Substitutions in a minibinder against a DUF3010 family protein

The target is a DUF3010 family protein from an uncultured Treponema species: MHIGIEVKKQEIIIVSSNAIKNDLIPGYSVKLSLDNDEISECIDFKKSLKMLFEEKQVSQISLIVGNSDSSKIRIIIEYLIQEVSYQLNILINTYSSTAIKKLKDKFAKENKVDFSDYCSRFNLKKYQENAFLVTWRYGK

The starting design is a 64-residue minibinder: MTPEQQRNQDRNFSLTALELGRAMVKSGDFPPEFIRHVLRSGLERAEAFPELARQLREVLAEVQ

Folding the sequences together gives this model.
Amino acid sequence: MHIGIEVKKQEIIIVSSNAIKNDLIPGYSVKLSLDNDEISECIDFKKSLKMLFEEKQVSQISLIVGNSDSSKIRIIIEYLIQEVSYQLNILINTYSSTAIKKLKDKFAKENKVDFSDYCSRFNLKKYQENAFLVTWRYGK
Amino acid sequence: MTPEQQRNQDRNFSLTALELGRAMVKSGDFPPEFIRHVLRSGLERAEAFPELARQLREVLAEVQ
């Protein structure tokens, strides 16, 4: 199972995807939160990531990462996702948040459809679109 | 996985570990053992990146 992850403040937005007959199809969506940067909360968040990735049989992750001005909480989340991926032998690739517009343009050019219009076919919410998008390049 | 994909994955993790280690040292609110864990985890993936490895060791030496 391939998942895309976008970090929004203290939350992560997870959207799974599958490539069926060359079509990128969304699956489930999950939100998780790191409520604060206390060590016990970080440990619990890491356990939640492990349980989710094992339960959903995640084999590949596309993660949207922040820039050098990222908050401490965002850096913790990005670190923990990557650490769990190594522990579970999950392939993880990263995208800069600034590259998302270019990726949308590339999707539209190659698939002849605006990405948001493509997402509307599956009733995806706006907040899920970027997480879904980043699975496209690594799912083919 | 290609060797290039593995190399990029290692670089990104090592960099994230460095950034987090620096933030934790600056804040002072984290147990030294956890800070060392993060920095050592980054070092394990920094073998191909001498400058990242150097910076990770420098921060690790700052941990009380």

The site is mostly helical and centres on the target stretch from K72 to Y86. Binder helix 1 lies along it, with F13, T16, A17 and L20 around target Y79, while helix 2 reaches target I39, Y79, E83 and Y86. All structures and binding changes are computed by a model, not measured.

With A17→W, the binder is predicted to hold the target far less firmly. The helix 1 alanine sits against target Y79, and the tryptophan variant has no reliable pose. The indole probably cannot fit where a methyl group does.

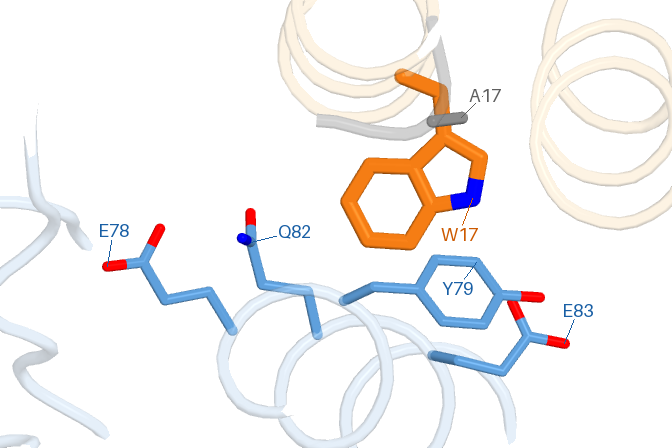
A17→W near target E78, Y79, Q82 and E83, with the old side chain gray, the new one orange and target residues blue. Throughout, dashed lines are the polar contacts of just the one model drawn; some don't hold up in repeat predictions, and the text doesn't count them.

Variant F34→V behaves in the model as an improved binder and becomes the best design so far. Both side chains contact target I39 from helix 2, while binder E19 loses its packing against target I75. A smaller hydrophobic group appears sufficient, but the contacts do not explain the gain.

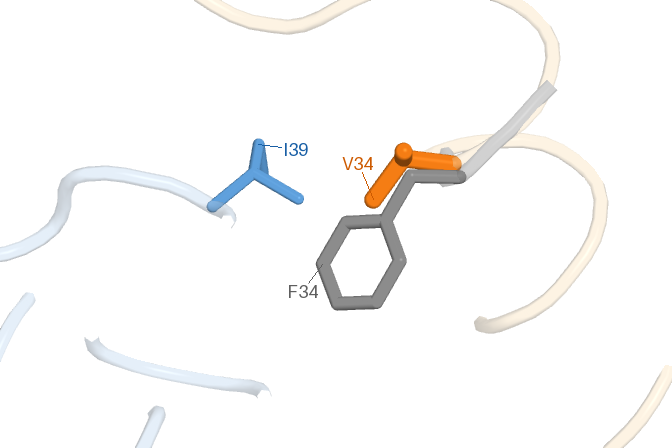
F34→V beside target I39.

Q9→D/N12→I is expected to leave the binder binding far less tightly. On helix 1, Q9 hydrogen-bonds with target Y86 and I92, and N12 with target T94. The variant cannot be placed with confidence, and the effects of the added charge and the lost amides cannot be separated.

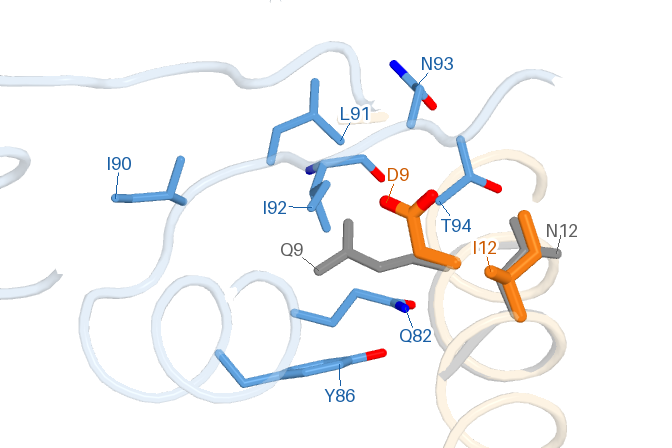
Q9→D/N12→I laid onto the earlier pose, near target Q82, Y86, I92 and T94.

The E19→R/L20→F variant is dropped for weaker predicted binding. Arginine packs against target I75, which glutamate only grazes, and phenylalanine keeps leucine's contacts with target I75, I76 and Y79. However, binder loop residue F30 loses target D37 and I39, suggesting that the bulkier helix 1 pair disturbs packing nearby.

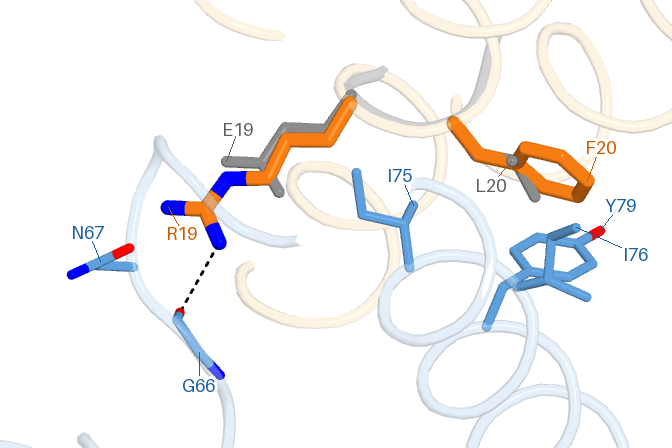
E19→R/L20→F near target I75, I76 and Y79.

With Q9→M, the modelled binder holds the target about as firmly, and Q9 is retained. Methionine still touches target Y86 but gives up glutamine's hydrogen bonds. The pose shifts: binder N12 loses its bond to target T94, while binder F30 gains target I75 and I76. These changes may offset one another.

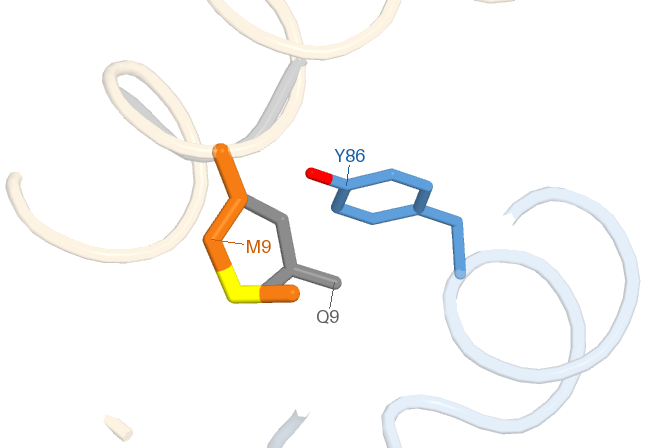
Q9→M beside target Y86, with the old binder laid onto the new pose.

Variant V38→L/R45→L is computed to be a severely compromised binder. On helix 2, V38 rests on target Y79 and R45 on target Y86, and no dependable pose survives their replacement. Leucine may crowd Y79, but neither substitution is tested alone.

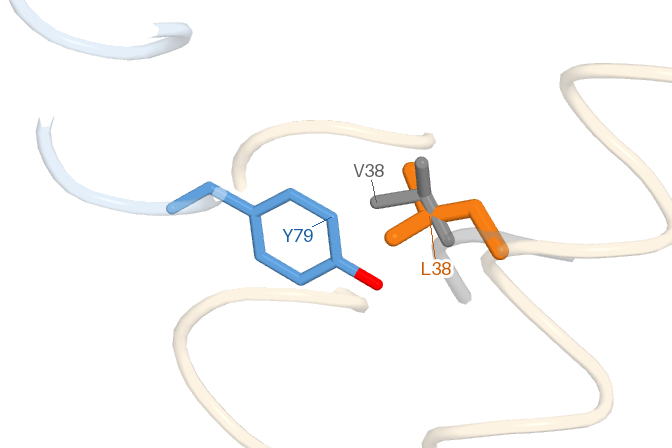
V38→L beside target Y79.

A17→I is predicted to leave binding much looser. Alanine's contact with target Y79 gives way to an uncertain pose, as it does with tryptophan. Even a medium-sized branched side chain seems too large here.

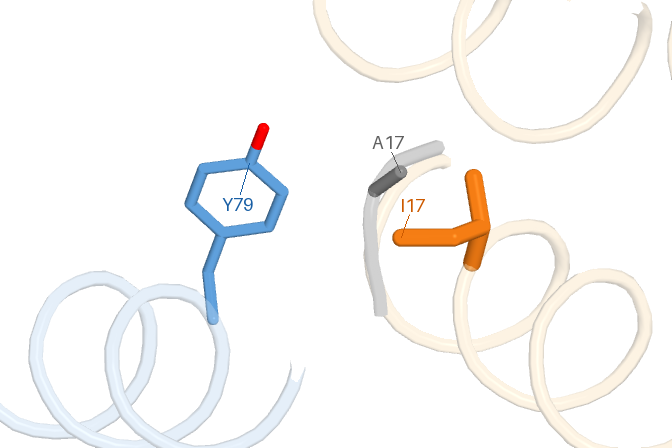
A17→I beside target Y79.

The F13→I/A17→V variant is discarded, with far worse predicted binding. Binder F13 spans target Y79, Q82, E83 and Y86, and A17 adjoins it on Y79. The pair removes a broad ring and enlarges a closely packed residue, either of which could explain why no convincing pose emerges.

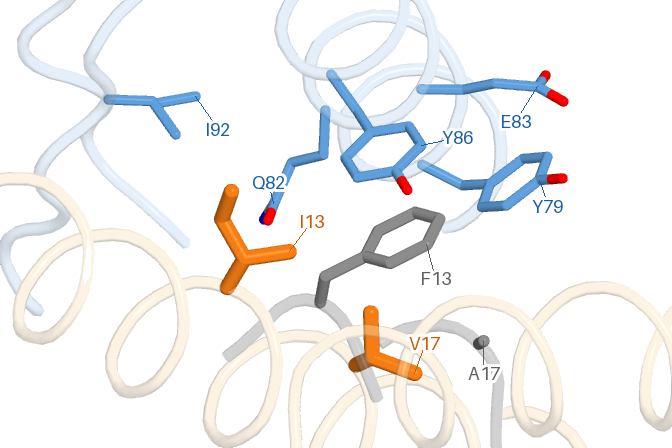
F13→I/A17→V near target Y79, Q82, E83 and Y86.

With F13→M, the binder is expected to hold the target much less firmly. Phenylalanine's packing between target Y79 and Y86 is replaced by no reliable arrangement. Methionine is also hydrophobic, so the ring's flat, rigid shape probably matters.

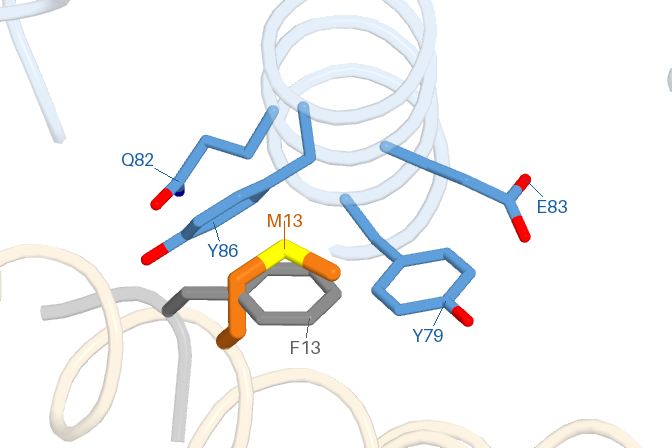
F13→M among target Y79, Q82, E83 and Y86.

Variant N12→D behaves in the model as a much poorer binder. Asparagine hydrogen-bonds to target T94, whereas the aspartate variant cannot be confidently positioned. That bond disappears in the Q9→M trial without net cost, so the new negative charge may be the greater problem.

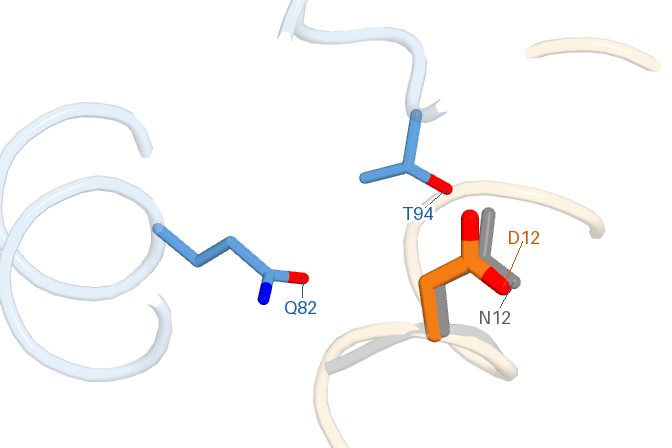
N12→D laid onto the earlier pose, near target Q82 and T94.

A23→I is predicted to tighten binding, and it joins V34 in the best design so far. The helix 1 alanine hardly reaches target K72, whereas isoleucine packs against both K72 and I75. Binder E19 also regains target I75. The larger side chain plausibly fills spare room beside the lysine's hydrocarbon stem.

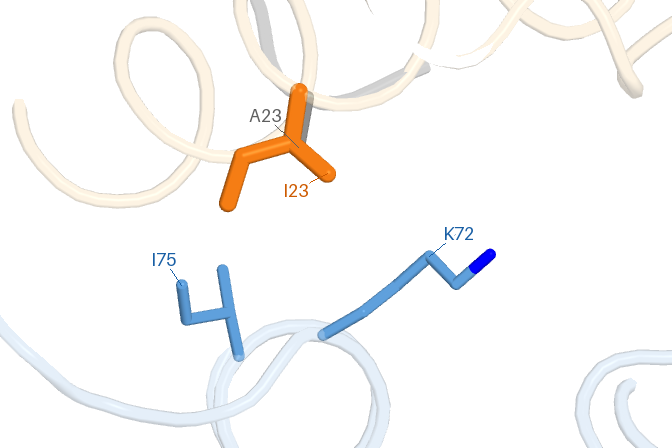
A23→I beside target K72 and I75.

The V34→F/R45→Q variant is set aside, as its computed binding is far worse. The restored phenylalanine meets target I76 instead of I39, and glutamine adds a hydrogen bond to target Y86, while binder Q9 and D10 lose their backbone bonds to that tyrosine. The result agrees with the earlier preference for valine, although glutamine may contribute.

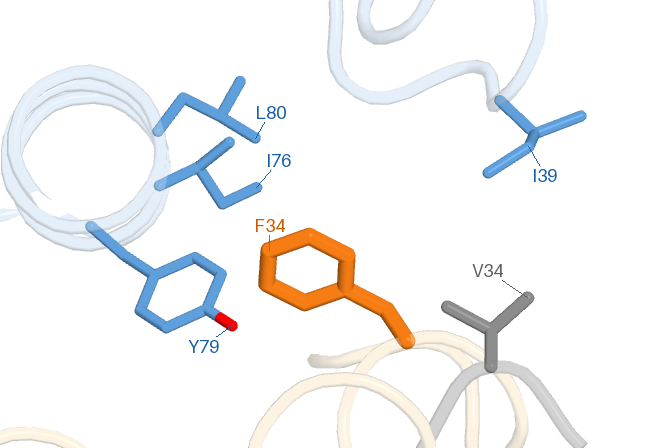
V34→F near target I39, I76, Y79 and L80.

With D10→S/R45→S, the modelled binder holds the target less firmly. S45 still contacts target Y86, but S10 only brushes it and lacks aspartate's hydrogen bonds. The pose shifts, and binder Q9 also leaves Y86. Poorer coverage of this tyrosine is a plausible cause.

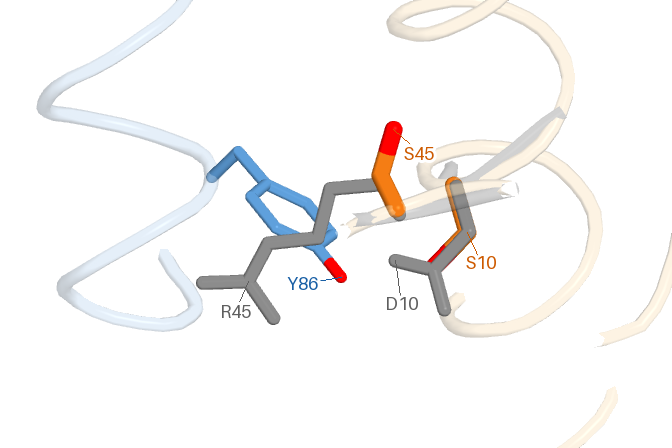
D10→S/R45→S beside target Y86, with the old binder laid onto the new pose.

Variant T16→H is predicted to be a badly compromised binder. The helix 1 threonine touches target E78 and Y79 and hydrogen-bonds to Q82. Histidine keeps the Q82 bond, adds one to E78 and reaches target V65, but loses Y79. These contacts do not readily explain so large a loss.

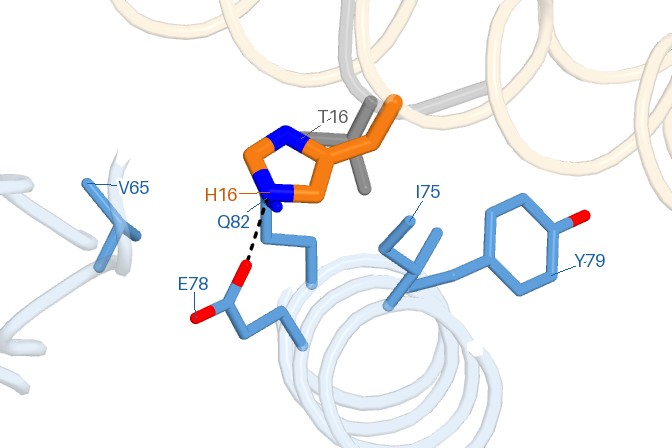
T16→H near target V65, E78, Y79 and Q82.

F13→V is expected to leave the binder binding far less tightly. As with the other replacements of F13, no trustworthy pose results. Valine is probably too short to cover target Y79, Q82, E83 and Y86 as the ring does.

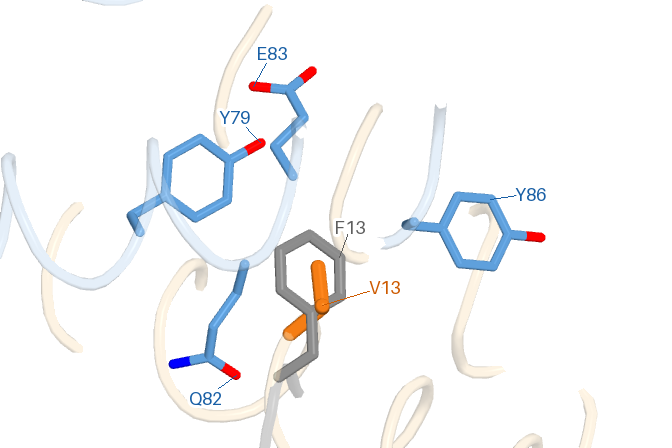
F13→V among target Y79, Q82, E83 and Y86.

The L20→Y/R45→A variant is kept, with better predicted binding. Tyrosine retains leucine's contacts with target I75 and Y79, trades I76 for E78, and hydrogen-bonds to E78 and Q82. Alanine still touches target Y86. The pose shifts, bringing binder D10 into packing contact with Y86 and costing binder Q9 its hydrogen bonds. Tyrosine's hydroxyl may suit the polar edge of this hydrophobic patch, but the gain belongs to the pair.

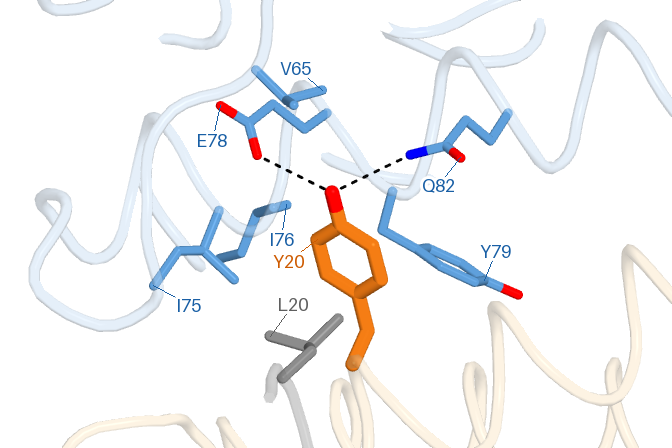
L20→Y near target I75, E78, Y79 and Q82.

The best design overall carries L20→Y/A23→I/F34→V/R45→A and is predicted to bind far better than the start: MTPEQQRNQDRNFSLTALEYGRIMVKSGDFPPEVIRHVLRSGLEAAEAFPELARQLREVLAEVQ

Its interface is modelled with confidence. In the shifted pose, binder I23 contacts target S68, while binder M24 and F30 cover target I75 and I76. Binder H37 hydrogen-bonds to target K46 and E83.

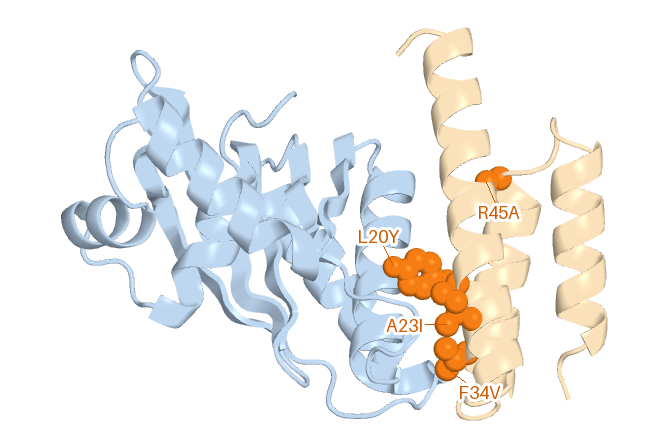
The final complex, with the target pale blue, the binder pale orange and the side chains that differ from the start as orange spheres.

Against this target, the predictions favor a close fit around target Y79, with phenylalanine at binder position 13, alanine at 17 and threonine rather than histidine at 16. They favor moderately sized hydrophobic groups farther along the interface, namely isoleucine at 23 and valine at 34. Tyrosine at 20, reaching target E78 and Q82, is favored together with alanine at 45, in a design that keeps binder D10 bonded to target Y86 and binder V38 against target Y79. The changes to avoid are added bulk at 17, loss of the ring at 13, aspartate at 12 and a return to phenylalanine at 34. An extra hydrogen bond does not by itself ensure better predicted binding.